A binder for this site has to satisfy two kinds of surface at once. Oily side chains, several of them aromatic, line the strands and loops of the target, and asparagines, threonines and acidic residues sit among and around them. An apolar side chain gains by burying itself against the first kind, while a polar one needs a partner among the second. The practical problem is to work out which binder position faces which surface, and how much room each one has.

The target is the lipoprotein LpqN from Actinomycetota, and the binder is a minibinder of 66 residues. Structures and outcomes here are all computed, not measured: a model predicts each complex and scores its interface, and the changes in binding are read from that.

Target, LpqN: MSRRGFRLLAAASAAVVAASACGTEPPDYRAVWSTSSSPTSTTPADGEEPVPIALYLERQGVAGQTVPPDKLTDLTVSFPTPKGWQPYFNTNFAPGTRVIARGDTYPIAMLVVLKLTGQFDPREAVKHGYVDAEMSQNFKRLNASMDDFKGFPSAMIEGSYDLNGERMHSYNRIVIATGAPPENQRYLVQFTVTGYADKAVEDSTDIEEIIRGFTVSVPKS
Starting binder: MPRRVRLSEPFIGQAKSMGPYTLITAIDDDTDEEITGWFYLYQDDDGTYYLRDSDGDEYEVEVVDD

Predicted structure:
């Protein structure tokens, strides 16, 4: 979606407000701008501010460091590569991100693992697991679950959204995993599979293979 | 004025509909430093790309070759 220099005020996300208001949260913009009339009432109630899980963890004093999934020794995190897909490497993906794609753009699967340092409540953290997806433009939830995944706290959300004139579909799963004793190291695992909504039937066999084969487990000795 | 960062064209081709927020390493156009963070990548009507972080701050993207 484009913005027109905000002739129209404008905000679509988590920010609005007069910058001159001392002590006021930064504006939700466009929703946000600024935009010449009252902002829409998409602002959540106090204490229910839409905060992505990574920002929530940062506010808890938790630090995260990316780890390549194939370098983990106390946790196994993997997904299969269907025929015709290949690894994709690029400097702009954060170090340690694992990406596979079929073709030049979509469909694509991504896996990020962060080693977490600091104390936090995993059950509270996963409540923030939908925020990133729901902030996408014109997001429509198709499926969601906060059931544990493979014995770990988790959030999954699947939906469609608009990007640059295209309708997209994504499957998003986060897992707060705990690695093998004695360290009991905590990890944030983010797994995303994205494709064009109008190719869902054509892509479904490969995407289902990837999702069905995604796993997080403590390795056996 | 939004800060400007650089992303490579091949990355943009793979990334530009990857919502939700994705962990991206962008290159600060003024300092050449790498900024790794959670961003949402999107494109305006005029074709310009932007990154938005979890605080709602935006970065204008200059698309470069590898």
């Amino acid at each position: 979606m484009s913005r027109r220099g905000f002739r129209l005020l404008a905000a679509a996300s988590a920010a609005v407000v007069a910058a001159s208001a001392c002590g006021t949260e930064p504006p939700d913009y466009r929703a946000v701008w600024s935009t010449s009339s009252s902002p829409t009432s998409t602002t959540p109630a106090d204490g229910e501010e839409p905060v992505p899980i990574a920002l929530y963890l940062e506010r808890q004093g938790v630090a995260g460091q990316t780890v390549p999934p194939d370098k983990l020794t106390d946790l196994t995190v993997s997904f299969p590569t269907p025929k015709g897909w290949q690894p994709y490497f690029n400097t702009n993906f954060a170090p340690g991100t694992r990406v596979i794609a079929r073709g030049d753009t979509y469909p694509i699967a991504m896996l990020v693992v962060l080693k977490l340092t600091g104390q936090f409540d995993p059950r509270e953290a996963v409540k923030h697991g939908y925020v990133d997806a729901e902030m996408s433009q014109n997001f429509k939830r198709l499926n969601a679950s906060m059931d544990d995944f493979k014995g770990f706290p988790s959030a999954m959300i699947e939906g469609s959204y608009d990007l640059n004139g295209e309708r997209m579909h994504s499957y998003n799963r986060i897992v707060i995993a705990t690695g093998a004793p004695p360290e009991n190291q905590r990890y944030l695992v983010q797994f995303t599979v994205t494709g064009y909504a109008d190719k869902a039937v054509e892509d479904s066999t490969d995407i289902e293979e990837i999702i069905r084969g995604f796993t997080v487990s403590v390795p056996k000795s | 004025m939004p800060r400007r960062v650089r992303l490579s064209e091949p990355f943009i081709g793979q990334a530009k509909s990857m919502g939700p927020y994705t962990l991206i390493t962008a290159i600060d156009d003024d300092t050449d430093e790498e900024i790794t963070g959670w961003f949402y990548l999107y494109q305006d009507d005029d074709g310009t790309y932007y990154l938005r972080d979890s605080d709602g701050d935006e970065y204008e993207v200059e698309v470069v070759d590898d």

In the starting model, helix 1 of the binder lies over the target's Phe93, Ile108 and Met110. Binder strands 1 and 2 run beside the target loop that holds Asn90 and Asn92, and Tyr21 and Trp38 reach the target's helical side around Ala54. Each trial makes one mutation in the template, which is the best design so far.

Trial 1 makes Met18Gln, in helix 1 of the binder. Computed binding goes up, and Gln18 enters the template. Met18 lies against the target's Phe93 and Met110; Gln18 keeps only Met110. The pose shifts as well, and binder Ser54 gains a hydrogen bond to target Glu58. Losing an apolar contact would not by itself predict a gain, so the contacts explain this result only in part. A polar side chain may simply be better suited to this edge of the oily patch, where target Thr192 is close by.

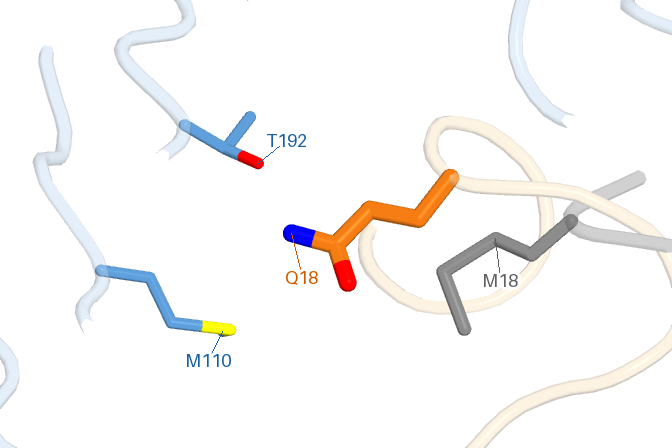
Met18Gln in the binder, near target residues Met110 and Thr192, with the old side chain in gray, the new one in orange and the target's residues in blue. In every panel, a dashed line is a polar contact in that particular model; some don't hold up in repeat predictions, and the text doesn't count them.

Trial 2 makes Gly19Tyr, in the loop that joins helix 1 to strand 2. Computed binding drops sharply, and the template stays as it is. Gly19 has no side chain and makes only slight contact with target Asp132. With Tyr19 the model no longer settles on a trustworthy placement of the binder, so there are no new contacts to interpret. The likely reason is size: a large aromatic ring has to fit where there was almost nothing.

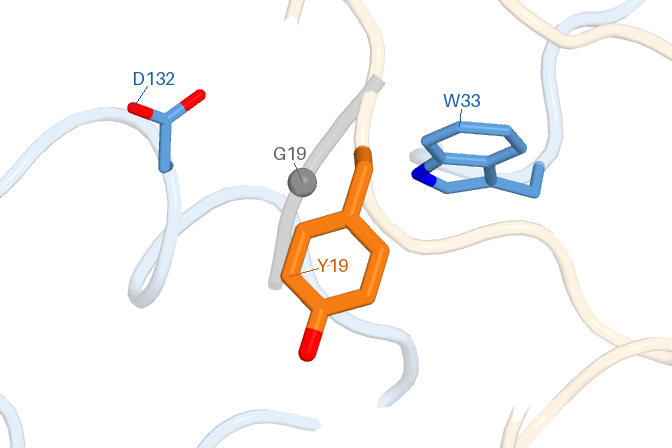
Gly19Tyr in the binder loop, near target residues Trp33 and Asp132.

Trial 3 makes Gln14Ile, in the middle of helix 1. The computed gain is large, and Ile14 joins Gln18 in the template. Gln14 only grazes the target's Phe93, Tyr106 and Ile108. Ile14 settles firmly against Phe93 and Ile108, and the pose shifts with it. The inference is one of polarity: these target residues offer an oily surface, and an apolar side chain can bury itself there at less cost than an amide.

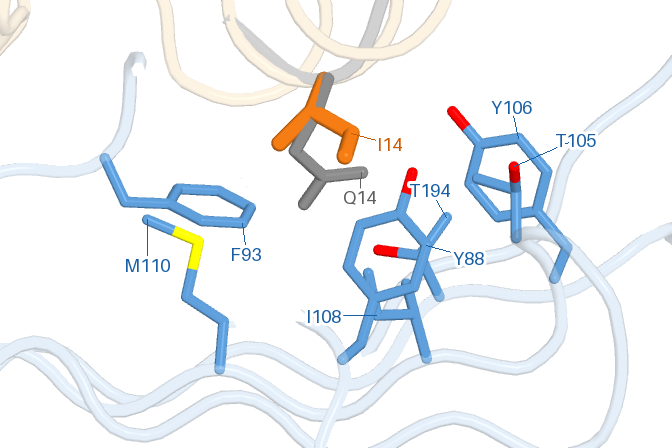
Gln14Ile in helix 1 of the binder, with the surrounding target residues, among them Tyr88, Phe93, Ile108 and Met110.

Trial 4 makes Ile24His, in strand 2. Computed binding falls a long way, and the template is kept. Ile24 has only a light touch on target Asn92, so little direct contact is at stake. Even so, with His24 the predicted placement becomes unreliable. The contacts do not explain so large a loss. Replacing an apolar side chain with a polar ring may upset the binder itself more than its grip on the target, but the model does not show this directly.

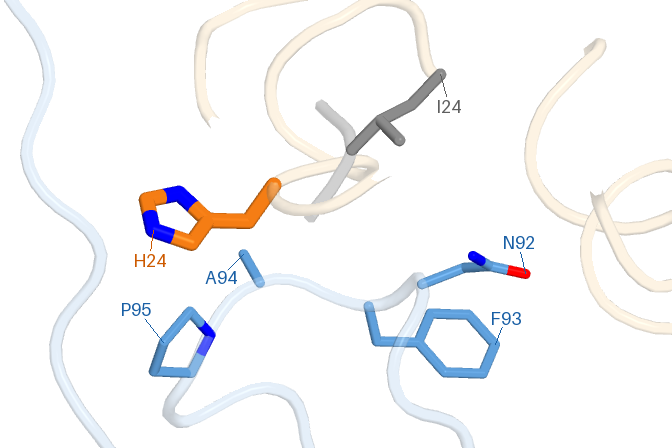
Ile24His in strand 2 of the binder, near target residues Asn92, Phe93, Ala94 and Pro95.

Trial 5 makes Phe11Thr, near the start of helix 1. This is expected to hurt badly, and the template does not change. Phe11 covers the target's Asn92 and Phe93 with its aromatic ring. With Thr11 the model finds no placement it can trust. Threonine is much smaller and partly polar, so it probably leaves target Phe93 without the broad apolar cover it had.

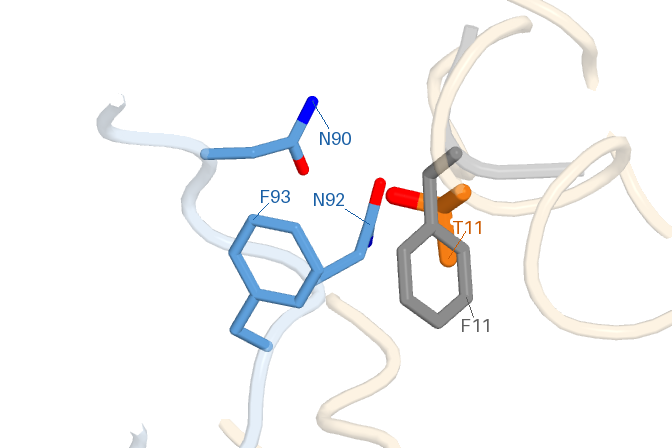
Phe11Thr in helix 1 of the binder, near target residues Asn90, Asn92 and Phe93.

Trial 6 makes Gly13Glu, also in helix 1. Computed binding goes up, and Glu13 is carried forward beside Ile14 and Gln18. The local change is modest: Gly13 lightly touches the target's Tyr106 and Leu163, and Glu13 does the same while also reaching Asn164. Elsewhere, binder Asp66 gains a hydrogen bond to target Asn90, and binder Ser17 loses its contact with target Tyr161. The longer, polar side chain may be at ease beside Asn164, but contacts this light account for only part of the gain.

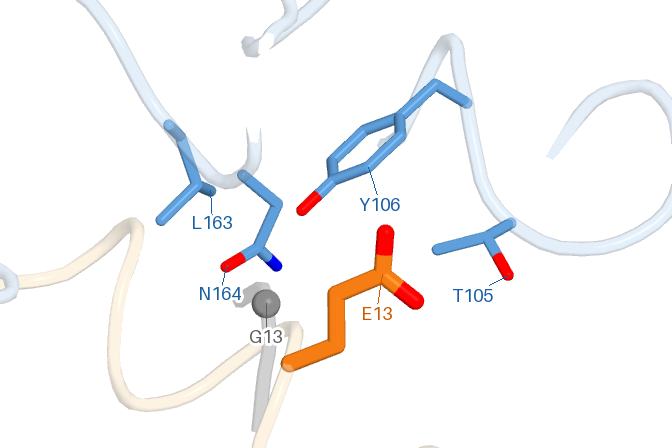
Gly13Glu in helix 1 of the binder, near target residues Thr105, Tyr106, Leu163 and Asn164.

Trial 7 makes Gln18Lys, returning to the position changed in trial 1. Computed binding goes down, and Gln18 stays in the template. In the current template Gln18 rests against the target's Met110 and Thr192 and also hydrogen-bonds to Thr192. Lys18 keeps Met110 and loses Thr192 altogether. The pose shifts, so that binder Pro20 leaves target Asp132 and binder Tyr21 gives up its hydrogen bond to target Glu58. A polar side chain is evidently not enough here; the longer, charged lysine seems a poorer match for Thr192 than the neutral amide.

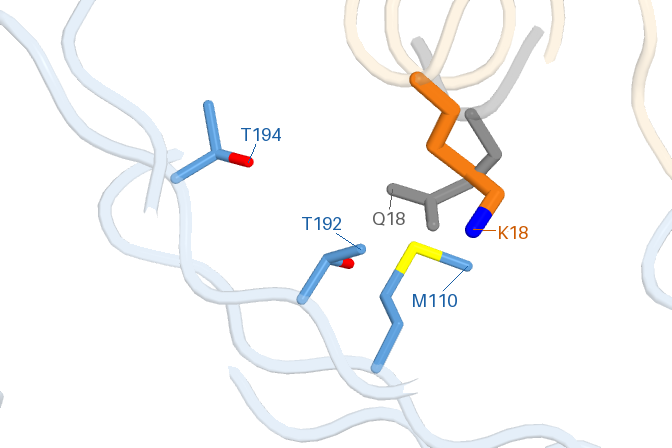
Gln18Lys in helix 1 of the binder, near target residues Met110, Thr192 and Thr194.

Trial 8 makes Ile14Met, at the position changed in trial 3. The computed loss is large, and Ile14 is retained. Ile14 nestles among the target's Tyr88, Phe93, Thr105 and Ile108. Met14 holds on to Phe93, picks up Met110 and loses the rest. In the shifted pose, binder Gln18 loses both its packing and its hydrogen bond with Thr192, and Pro20 comes away from Asp132, while Ser17 gains contact with Tyr161. Both side chains are apolar, so the difference probably lies in shape: compact isoleucine appears to fit this pocket better than long, flexible methionine.

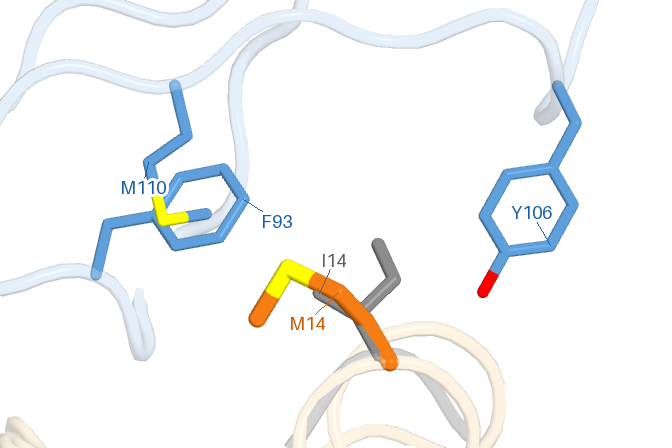
Ile14Met in helix 1 of the binder, near target residues Phe93, Tyr106 and Met110.

Trial 9 makes Glu62Lys, in strand 5. Computed binding hardly moves, and the template stands. Neither Glu62 nor Lys62 has a lasting contact with the target, which fits the flat result even though the charge is reversed. The pose does shift, and binder Asp66 loses its hydrogen bond to target Asn90. Since the prediction holds steady without it, that bond may not contribute much.

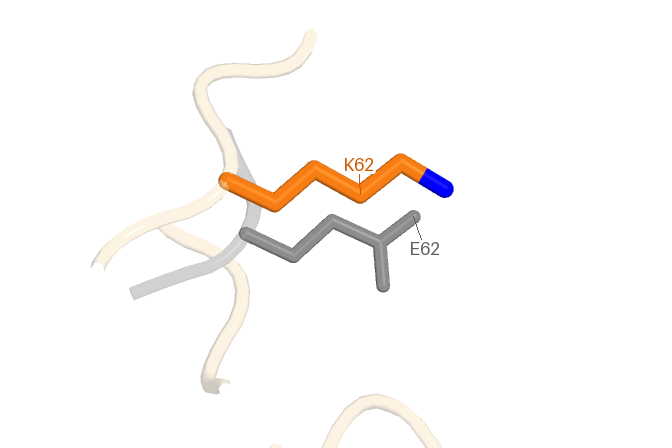
Glu62Lys in strand 5 of the binder, with no target residue close enough to be drawn.

Trial 10 makes Phe11His, at the position tested in trial 5. Computed binding falls steeply, and Phe11 remains. On paper the new contacts look richer: His11 lies against the target's Asn90, Asn92 and Phe93, and its side chain hydrogen-bonds to the backbone of Asn92. Phe11 has only Asn92 and Phe93. Histidine keeps an aromatic ring, but a smaller and more polar one, and the added hydrogen bond apparently does not make up for the lost apolar character.

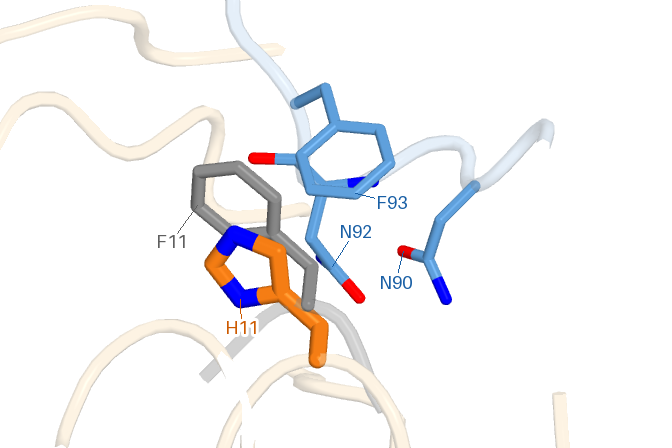
Phe11His in helix 1 of the binder, near target residues Asn90, Asn92 and Phe93.

Trial 11 makes Ser17Arg, toward the end of helix 1. A large computed loss follows, and the template keeps Ser17. Serine makes only faint contact with the target's Tyr106, Tyr161, Leu163 and Thr194. Arg17 makes far more: it hydrogen-bonds to Tyr106, lies against Tyr106, Tyr161 and Leu163, and its backbone bonds to Tyr161. Binder Lys16 also gains a hydrogen bond to Asn164, while Asp66 loses Asn90. More contact does not mean a better prediction here. A likely reason is that a bulky, charged side chain is forced into a space that suits a small one.

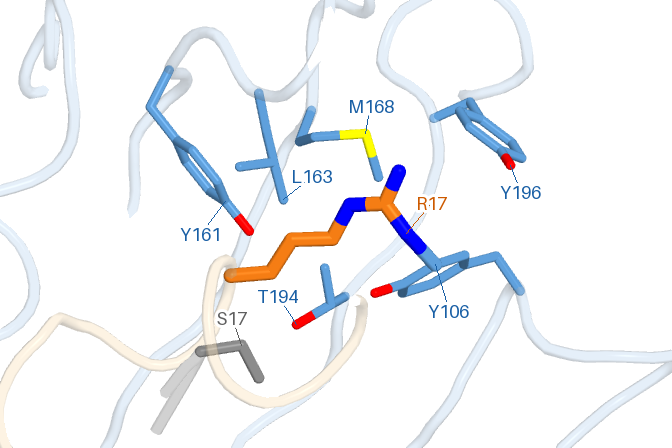
Ser17Arg in helix 1 of the binder, with the surrounding target residues, among them Tyr106, Tyr161, Leu163 and Thr194.

Trial 12 makes Leu41Arg, in strand 3. It is expected to hurt a great deal, and the template is unchanged. Leu41 just grazes target Trp33. Arg41 instead forms hydrogen bonds to the backbone of Asp132 and to Ser136 on the target. The pose moves, and other contacts go: Gln18 loses its hydrogen bond to Thr192, Pro20 loses Trp33 and binder Thr36 loses Pro95, although Ser17 gains Tyr106. Placing a charge where an apolar side chain sat seems to cost more than the new hydrogen bonds return.

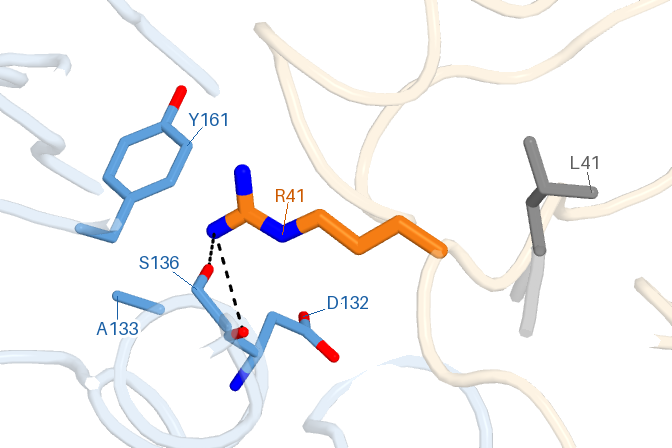
Leu41Arg in strand 3 of the binder, near target residues Asp132, Ala133, Ser136 and Tyr161.

Trial 13 makes Asp44Lys, in strand 3. Computed binding is essentially unchanged, and the template stays. Neither side chain has a steady partner on the target, and the pose shifts without any notable contact being won or lost. As at position 62, reversing a charge away from the interface appears to matter little.

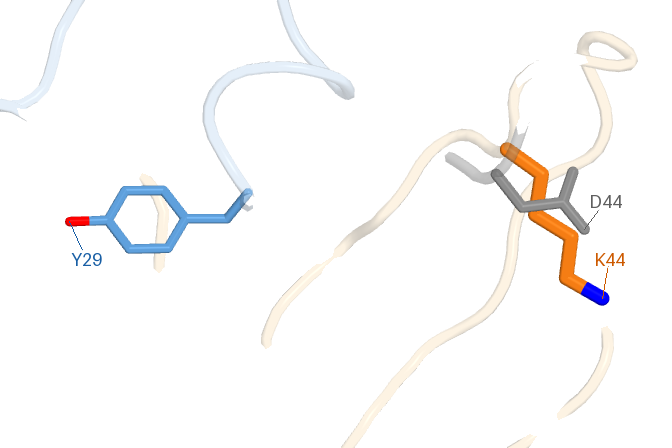
Asp44Lys in strand 3 of the binder, with target residue Tyr29 nearby.

Trial 14 makes Lys16Leu, in helix 1. The prediction comes out level, so the template is not replaced. Lys16 and Leu16 both lie against target Leu163, and with Leu16 the neighboring Glu13 also moves against Tyr106. The long carbon chain of lysine can probably cover a leucine about as well as another leucine does, which would explain why neither is favored.

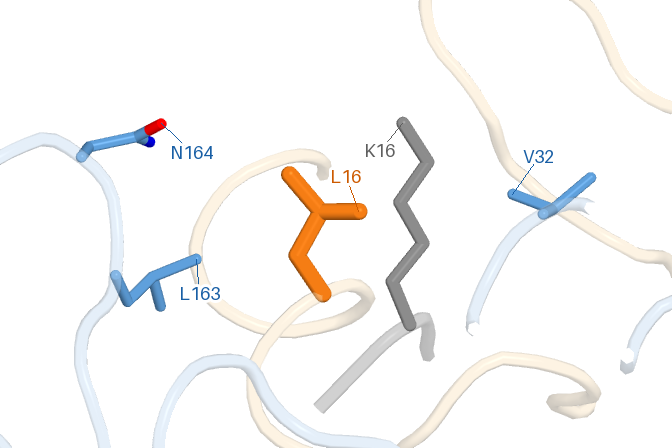
Lys16Leu in helix 1 of the binder, near target residues Val32, Leu163 and Asn164.

Trial 15 makes Ile24His again, now in a template that also carries Glu13. Computed binding goes down, and Ile24 is kept. This time the model does place the binder, and the loss is smaller than in trial 4. His24 touches Asn92 as lightly as Ile24 does, so direct contact again fails to explain the result. The same mutation is predicted to hurt in both templates, which makes a preference for the apolar side chain more believable without revealing its cause.

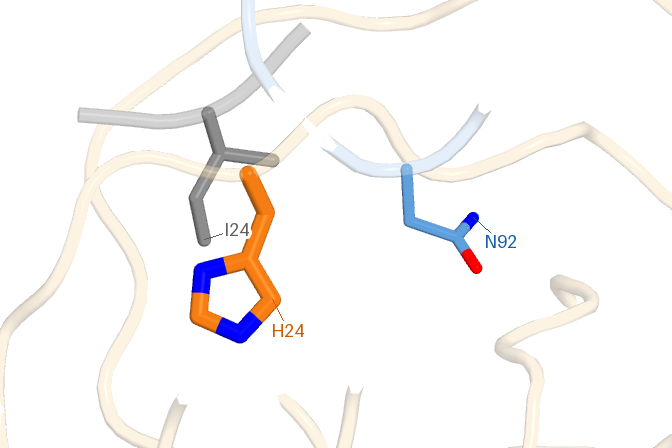
Ile24His in strand 2 of the binder, near target residue Asn92.

The best design overall is therefore the template that trial 6 produces, the starting binder with Gly13Glu/Gln14Ile/Met18Gln. Its computed binding is far better than that of the start, and its interface is predicted with confidence.

Final binder: MPRRVRLSEPFIEIAKSQGPYTLITAIDDDTDEEITGWFYLYQDDDGTYYLRDSDGDEYEVEVVDD

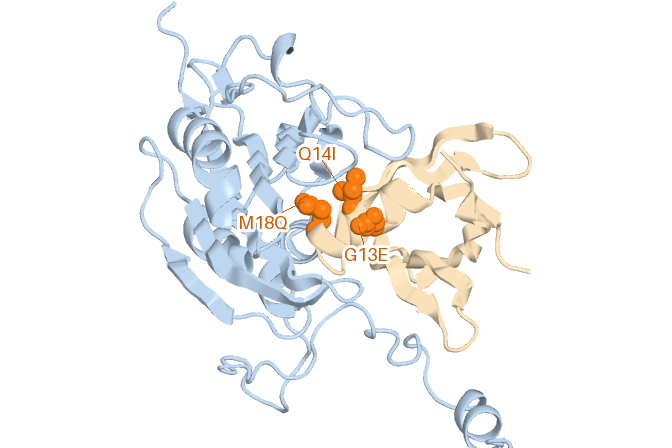
The whole final complex, with the target in pale blue, the binder in pale orange and the side chains that differ from the start shown as orange spheres.

What this target wants, as far as the predictions show, is a helix with an oily face and carefully placed polar edges. Position 11 favors phenylalanine against Asn92 and Phe93; a small threonine and a polar histidine both lose heavily. Position 14 favors a compact apolar side chain among Tyr88, Phe93, Thr105 and Ile108, with isoleucine ahead of both glutamine and methionine. Position 18, next to Met110 and Thr192, favors a neutral polar side chain: glutamine does better than methionine or lysine.

Around that core, glutamate is preferred to glycine at position 13, though the contacts only partly say why. Position 16 accepts lysine or leucine over Leu163. Position 17 is best left small, and position 19 is best left as glycine. Positions 24 and 41 favor their original apolar residues despite touching the target only lightly, whereas 44 and 62 tolerate a reversed charge.

The rest of the modelled interface is untested by mutation. Binder Thr25 bonds with Asn92, Tyr21 sits against Pro52, Ala54 and Leu55 and bonds to Glu58, and Trp38 covers Ala54 and Leu114. Keeping these is a cautious choice, not a demonstrated need.

The predictions advise against bulk in the tight turn after helix 1, against arginine at positions 17 and 41, and against trading apolar cover at position 11 for a hydrogen bond. They also warn against counting contacts: His11, Arg17 and Arg41 all gain hydrogen bonds to the target, and all are expected to bind much less well.